The starting design is a 69-residue minibinder with three helices, modelled with its second helix lying against S-adenosylhomocysteine hydrolase from Gammaproteobacteria. Every structure and every verdict on binding here comes from computation, with no experiment behind it.

Target sequence, possibly a single domain: MTIQSRIQMRVKRSKRSVFLRSDFEDIAGYDQVGRVLRKLALDGLLMKIGYGLYVRARKNRITGKLMPDNDGGADGVLIEAMERLGVDYKFDDLSNMNLTGQSTQIPASVKITPKDPRFTRKITVGKQCVNTDMPEVD

Starting binder: QNSEKEVIKILLKIVELIEELALSGKMSPDIAIKLLKDAKDILEYYYGSKKYRKPVEKAIKKVEDYKNQ

Folding the sequences together gives this model.
Amino acid sequence: MTIQSRIQMRVKRSKRSVFLRSDFEDIAGYDQVGRVLRKLALDGLLMKIGYGLYVRARKNRITGKLMPDNDGGADGVLIEAMERLGVDYKFDDLSNMNLTGQSTQIPASVKITPKDPRFTRKITVGKQCVNTDMPEVD
Amino acid sequence: QNSEKEVIKILLKIVELIEELALSGKMSPDIAIKLLKDAKDILEYYYGSKKYRKPVEKAIKKVEDYKNQ
């Protein structure tokens, strides 16, 4: 089985949706893993969300567009990425003062941010981002 | 930018249609919920993240309530 096939199979079978280069260091060296992950992203099996960070991709059943293979959408991907990196996170309310009481629903304006200000990794998942003002396109 | 607004408009019309088909018994509620979740996901990921969450979740809830009657 080729190195690419081994990496691709692990991505397909994994319970998690976010992958680091270090998830494959038992299969191949750093540079070769990097090249394979980039190729899988070009092939539409992964989507890059940051340096050395990828999410498993799937096709949307309505539009055929690529999207993260994660039940929690972009929020779920961002949460999983920070958990995989070992970073605690919080929910910030960016545009709403809730003067009417508590809600069990996550408001549309809530942003997920790392608790530790020393965490500087840039992560972009669709329109959600951490440590960057400009979401990375594609 | 104008094409983005047109795609959003079409996706929201598709949400309305899926809801109507499910509530009229012309589409399985399980299939409709799956498709509505995909519409929500594409709207959030490509077009406005959480802005369209409430309209689509409202449609999902209506289909869920209909399913459980």
């Amino acid at each position: 089985m080729t190195i690419q096939s081994r990496i691709q199979m692990r991505v397909k079978r994994s319970k998690r949706s976010v992958f680091l280069r270090s998830d494959f260091e038992d299969i191949a060296g750093y540079d070769q893993v990097g090249r394979v992950l980039r190729k899988l992203a070009l092939d539409g099996l992964l989507m890059k969300i940051g340096y050395g960070l990828y999410v498993r991709a799937r096709k949307n059943r309505i539009t055929g567009k690529l999207m993260p293979d994660n039940d929690g959408g972009a929020d779920g991907v961002l949460i999983e990425a920070m958990e995989r990196l070992g970073v605690d996170y919080k929910f910030d309310d960016l545009s709403n003062m809730n003067l009417t009481g508590q809600s069990t629903q996550i408001p549309a304006s809530v942003k997920i941010t790392p608790k530790d200000p020393r965490f500087t990794r840039k992560i972009t998942v669709g329109k959600q981002c951490v440590n960057t003002d400009m979401p990375e396109v594609d | 930018q104008n094409s983005e607004k047109e795609v959003i408009k079409i996706l929201l019309k598709i949400v309305e249609l899926i809801e109507e088909l499910a509530l009229s018994g012309k589409m399985s509620p399980d299939i409709a919920i799956k498709l509505l979740k995909d519409a929500k996901d594409i709207l959030e990921y490509y077009y406005g993240s959480k802005k369209y969450r409430k309209p689509v979740e409202k449609a999902i809830k209506k289909v869920e309530d209909y399913k459980n009657q």

On helix 2, the binder's D38 forms salt bridges with target R58 and R61, and its D41 also pairs with R58. Binder L35 and I42 rest along the target's N60 to K65 stretch. Binder Y45 lies against target M47, P68, V125 and G126, while Y46 meets target K65 and L66. From helix 3, binder K50 and R53 pair with target D75.

## Variant 1: K34L

Q: What happens when K34L replaces a lysine on binder helix 2 with leucine?

A: The modelled interface improves, and this variant becomes the current lead. The lysine only grazes target R61, whereas leucine packs against it and gains a backbone hydrogen bond. Removing a positive charge beside an arginine probably eases the approach.

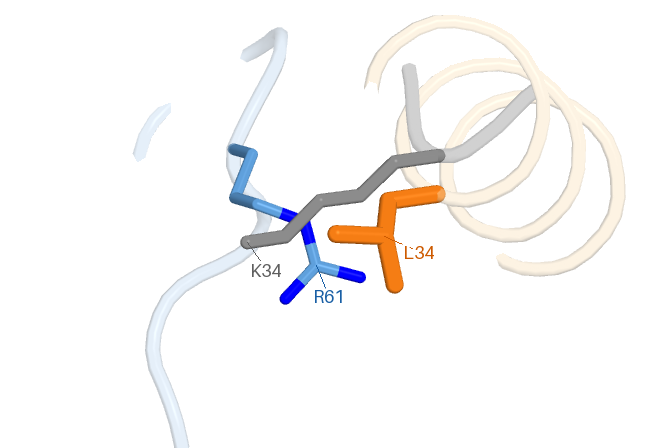
K34L beside target R61, with the old side chain gray, the new one orange and target residues blue. Each close-up shows one of several predicted models, with close polar atoms joined by dashes; the text goes by what most predictions agree on, which may be fewer bonds.

## Variant 2: A39K and Y45F

Q: How does the binder respond to A39K and Y45F, both on helix 2?

A: The predicted effect is strongly negative, and no reliable pose emerges. Phenylalanine keeps the ring that lay against target P68 and V125 but lacks the hydroxyl, while lysine adds bulk and charge near target I62. Either edit could be responsible.

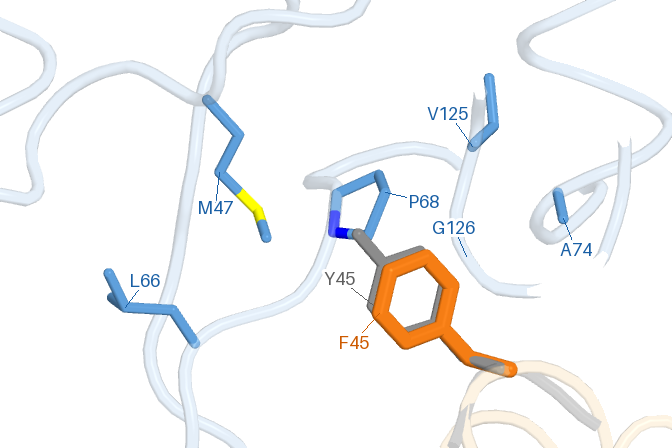
Y45F laid onto the earlier pose, near target M47, P68, V125 and G126.

## Variant 3: Y45R and E57Q

Q: What about Y45R on helix 2, together with E57Q on helix 3?

A: The pair is predicted to be very harmful, leaving the binder's placement uncertain. Binder E57 has no lasting target contact, so suspicion falls on Y45R, which brings a charge to a largely nonpolar patch.

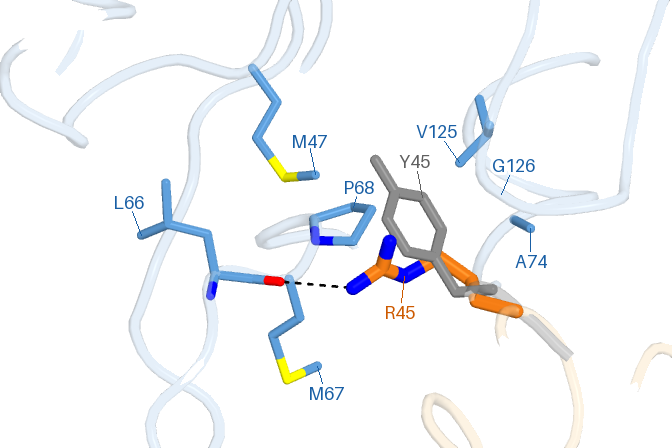
Y45R among target M47, M67, P68, V125 and G126.

## Variant 4: Y46Q and G48E

Q: What follows from Y46Q on helix 2 and G48E in the loop after it?

A: The modelled interface deteriorates sharply, and the binder shifts. Glutamine touches target M67 but gives up the tyrosine's packing against target K65 and L66 and its hydrogen bond to the L66 backbone. The new glutamate reaches target K127, apparently without making up the loss.

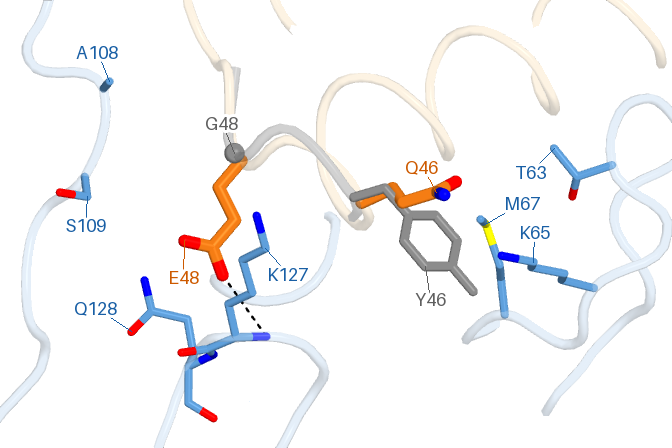
Y46Q and G48E near target K65, M67 and K127, with the old binder laid onto the new pose.

## Variant 5: K51V and E57K

Q: Suppose helix 3 takes K51V and E57K. What is the effect?

A: It is predicted to be strongly negative, with no dependable pose. Neither original residue holds a steady contact with the target, so the contacts do not explain this result.

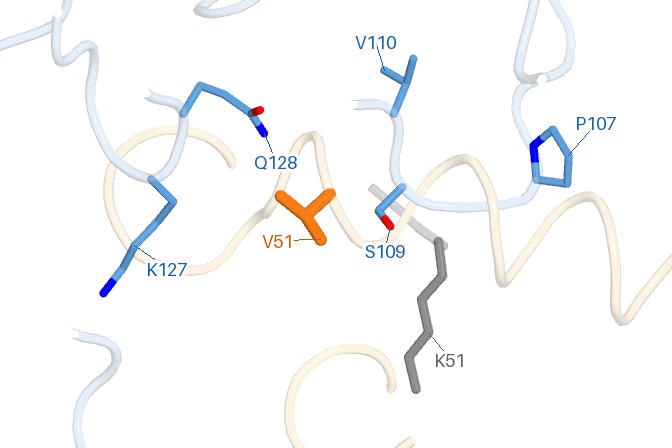
K51V laid onto the earlier pose, near target P107, S109, V110 and K127.

## Variant 6: L34F and Y45N

Q: How do L34F and Y45N fare together on helix 2?

A: They are predicted to be very harmful, and the binder cannot be placed with confidence. Asparagine is probably too small and polar to replace the ring against target P68 and V125, though the larger residue beside target R61 may also matter.

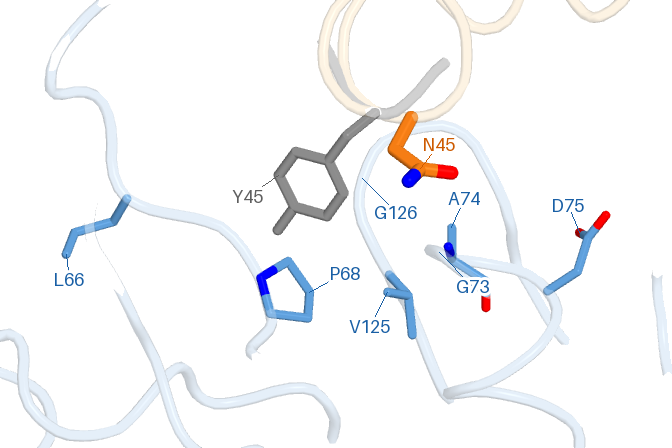
Y45N laid onto the earlier pose, near target P68, A74, V125 and G126.

## Variant 7: E4D and I42A

Q: What comes of shortening side chains with E4D on helix 1 and I42A on helix 2?

A: The predicted effect is positive, and both edits join K34L in the current lead. Alanine only brushes target N60, T63 and M67, where isoleucine packed, but binder I14 and L35 gain contact with target I62. A smaller residue may let the helices settle closer. Binder position 4 has no steady contact before or after, although its share cannot be separated.

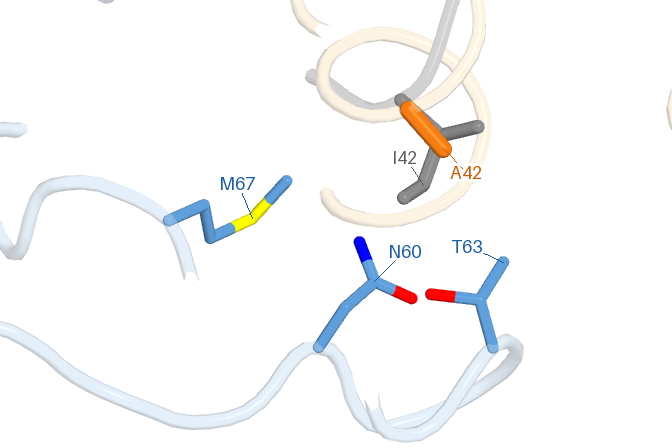
I42A beside target N60, T63 and M67.

## Variant 8: Y46I

Q: What does Y46I do on its own, at the end of helix 2?

A: The modelled interface deteriorates. Isoleucine contacts target T63 and K65 but loses both the packing and the hydrogen bond with target L66. Binder R53 also parts from target D75. A short, branched side chain seems to lack the ring's reach.

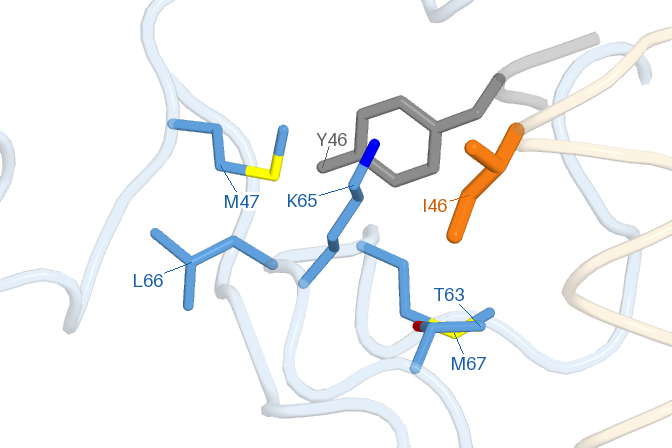
Y46I near target T63, K65, L66 and M67.

## Variant 9: L35W and G48Y

Q: What if L35W on helix 2 and G48Y in the following loop add aromatic rings?

A: The predicted effect is negative. Tryptophan meets the same target residues as leucine, R61 and I62, and the new tyrosine lies against target K127. Meanwhile binder Y45, Y46 and R53 lose contacts with target M47, L66 and D75, respectively. The extra bulk may disturb the fit nearby.

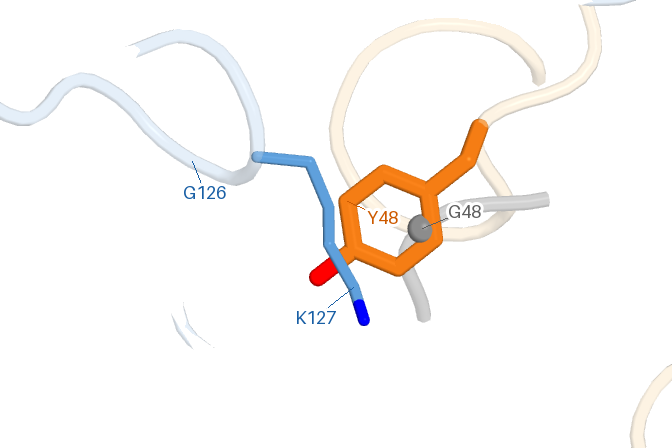
G48Y beside target G126 and K127.

## Variant 10: Y45S and K50M

Q: Where do Y45S on helix 2 and K50M on helix 3 take the design?

A: The modelled interface deteriorates and the pose moves. Serine abandons the tyrosine's broad patch and merely skims target K127. Methionine trades the salt bridge with target D75 for contact with target A108. Both losses could contribute.

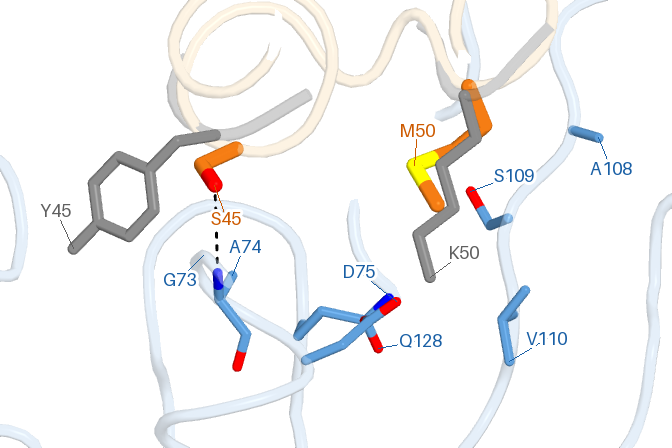
Y45S and K50M near target A74, D75 and A108, with the old binder laid onto the new pose.

## Variant 11: K50H and K54F

Q: How does helix 3 take to K50H and K54F?

A: This pair is predicted to be severely harmful, yielding no trustworthy pose. Histidine is shorter than lysine and mostly neutral, so it is unlikely to keep the salt bridge with target D75. Phenylalanine replaces a lysine that just skirts target I106 and A108, and its part is unclear.

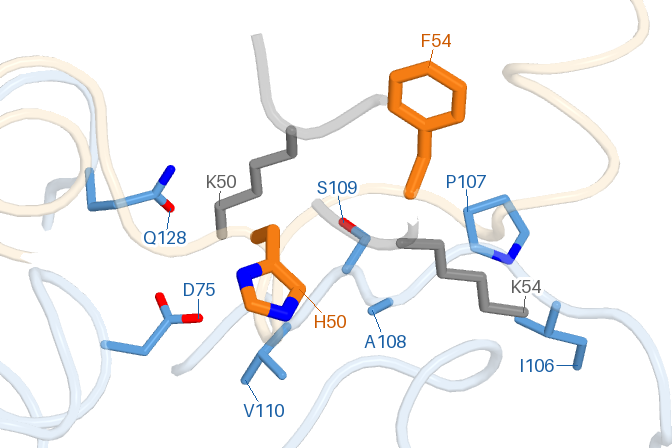
K50H and K54F laid onto the earlier pose, near target D75, I106 and A108.

## Variant 12: I14A and Y46V

Q: What results from I14A on helix 1 with Y46V on helix 2?

A: The combination is predicted to be harmful. Alanine loses touch with target I62, and valine no longer reaches target K65 or L66. A salt bridge appears between binder D4 and target K127, but the one between binder R53 and target D75 goes. Lost packing at either edited site is a plausible cause.

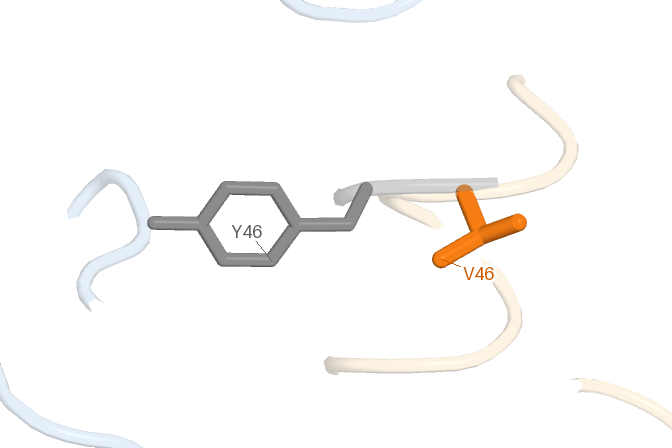
Y46V with the old binder laid onto the new pose and no target residue near enough to draw.

## Variant 13: Y45Q and R53Q

Q: And if glutamine enters helices 2 and 3, through Y45Q and R53Q?

A: The predicted effect is negative. Binder Q45 hydrogen bonds to the backbone of target L66 but lacks the ring's packing. Binder Q53 drops the salt bridge with target D75, and the binder's E44 now lies close to that aspartate, where the like charges may repel.

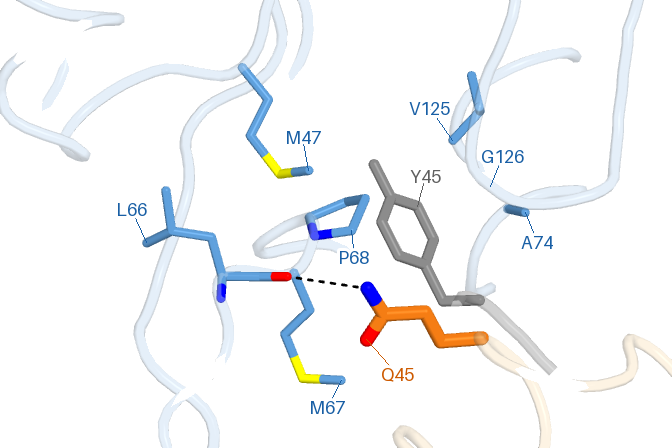
Y45Q among target L66, M67, P68, V125 and G126.

## Variant 14: D38Q

Q: What is the effect of D38Q alone, midway along helix 2?

A: The modelled interface deteriorates greatly. Glutamine keeps the backbone hydrogen bonds with target N60 and R61, but the salt bridges to target R58 and R61 vanish. This suggests that the negative charge between those arginines is what matters.

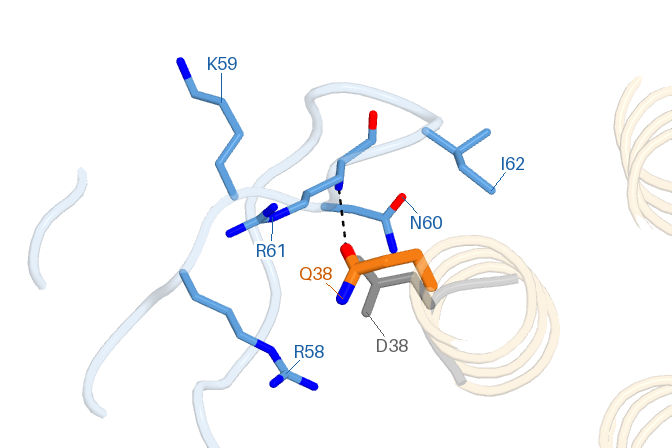
D38Q beside target R58, N60, R61 and I62.

## Variant 15: D38L and K50M

Q: What happens with D38L on helix 2 and K50M on helix 3?

A: The predicted effect is heavily negative, and no convincing pose is found. Neither nonpolar side chain can form a salt bridge, so target R58, R61 and D75 would each lose a charged partner. Judging by D38Q, the edit at binder position 38 could be enough.

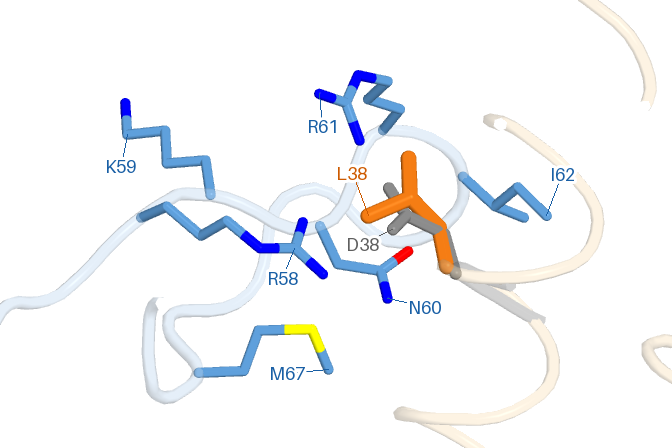
D38L laid onto the earlier pose, near target R58, N60 and R61.

## Variant 16: A39T and Y46F

Q: How do A39T and Y46F, both on helix 2, play out?

A: They are predicted to be helpful, and both pass into the current lead. Phenylalanine gives up the hydrogen bond to target L66 but packs more widely, across target N60, T63, K65, L66 and M67. Binder K50 gains contact with target A108, while binder R53 lets go of target D75. Threonine, like alanine, hardly meets target I62, so the ring is the likelier contributor, though neither edit is tested alone.

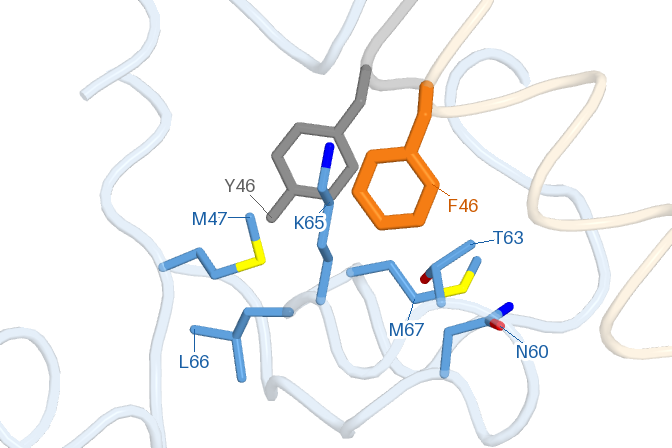
Y46F among target N60, T63, K65, L66 and M67.

## Variant 17: L34W and K54N

Q: What do L34W on helix 2 and K54N on helix 3 bring?

A: The modelled interface deteriorates. Tryptophan rests against target R61 as leucine does, and binder position 54 has no steady contact either way. Binder F46 loses contact with target T63, but otherwise the contacts explain little.

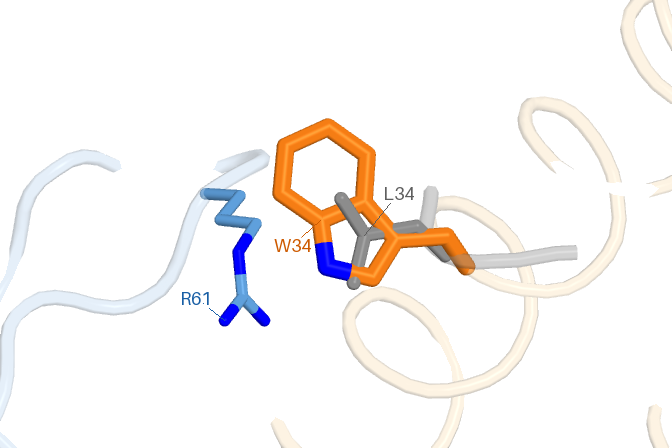
L34W beside target R61.

## Variant 18: P55Q

Q: What happens when P55Q removes a proline from helix 3?

A: The edit is predicted to be harmless but brings no clear gain, so the current lead stays. Neither residue engages the target steadily, which fits the lack of change.

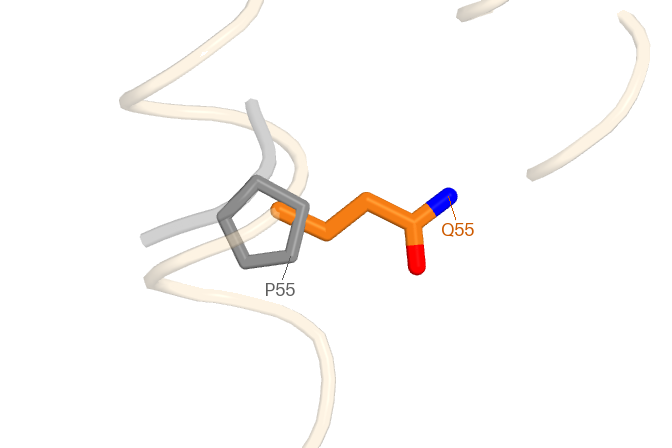
P55Q, with no target residue near enough to draw.

## What the target wants

The best design overall is variant 16, carrying E4D, K34L, A39T, I42A and Y46F. Its interface is modelled with confidence and is predicted to be far better than the starting one.

Final binder: QNSDKEVIKILLKIVELIEELALSGKMSPDIAILLLKDTKDALEYFYGSKKYRKPVEKAIKKVEDYKNQ

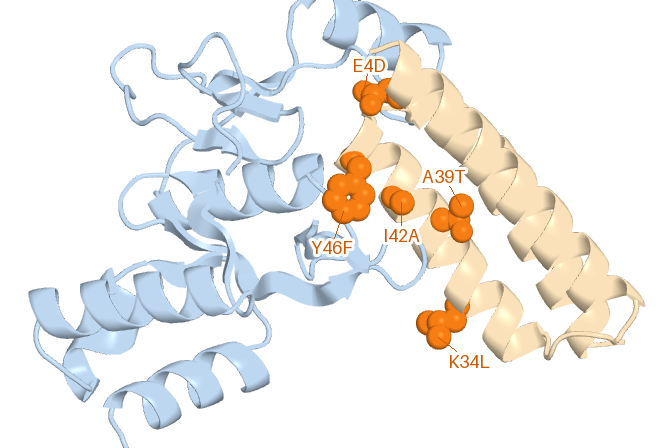
The final complex, with the target pale blue, the binder pale orange and side chains that differ from the start as orange spheres.

The predictions favor a binder whose second helix combines matched charges with aromatic packing. The clearest preference is for an acid at binder position 38, facing target R58 and R61, supported by binder D41. Nearby, leucine suits binder position 34 better than lysine, and binder I14 and L35 cover target I62.

At binder position 46 the predictions favor an aromatic ring against target K65 and L66, and the hydroxyl appears dispensable. Binder Y45 covers target M67, P68, A74, V125 and G126 and hydrogen bonds to the G126 backbone, while binder K50 supplies a positive charge for target D75. Every variant replacing Y45 or K50 fares worse in the models, though always alongside another edit. A small residue is well accommodated at binder position 42.

The predictions argue against neutralizing binder D38 or removing the ring at position 46. More tentatively, since the edits come in pairs, they also disfavor large aromatics at binder positions 34 and 35 and bigger residues in place of the binder's loop glycine, G48.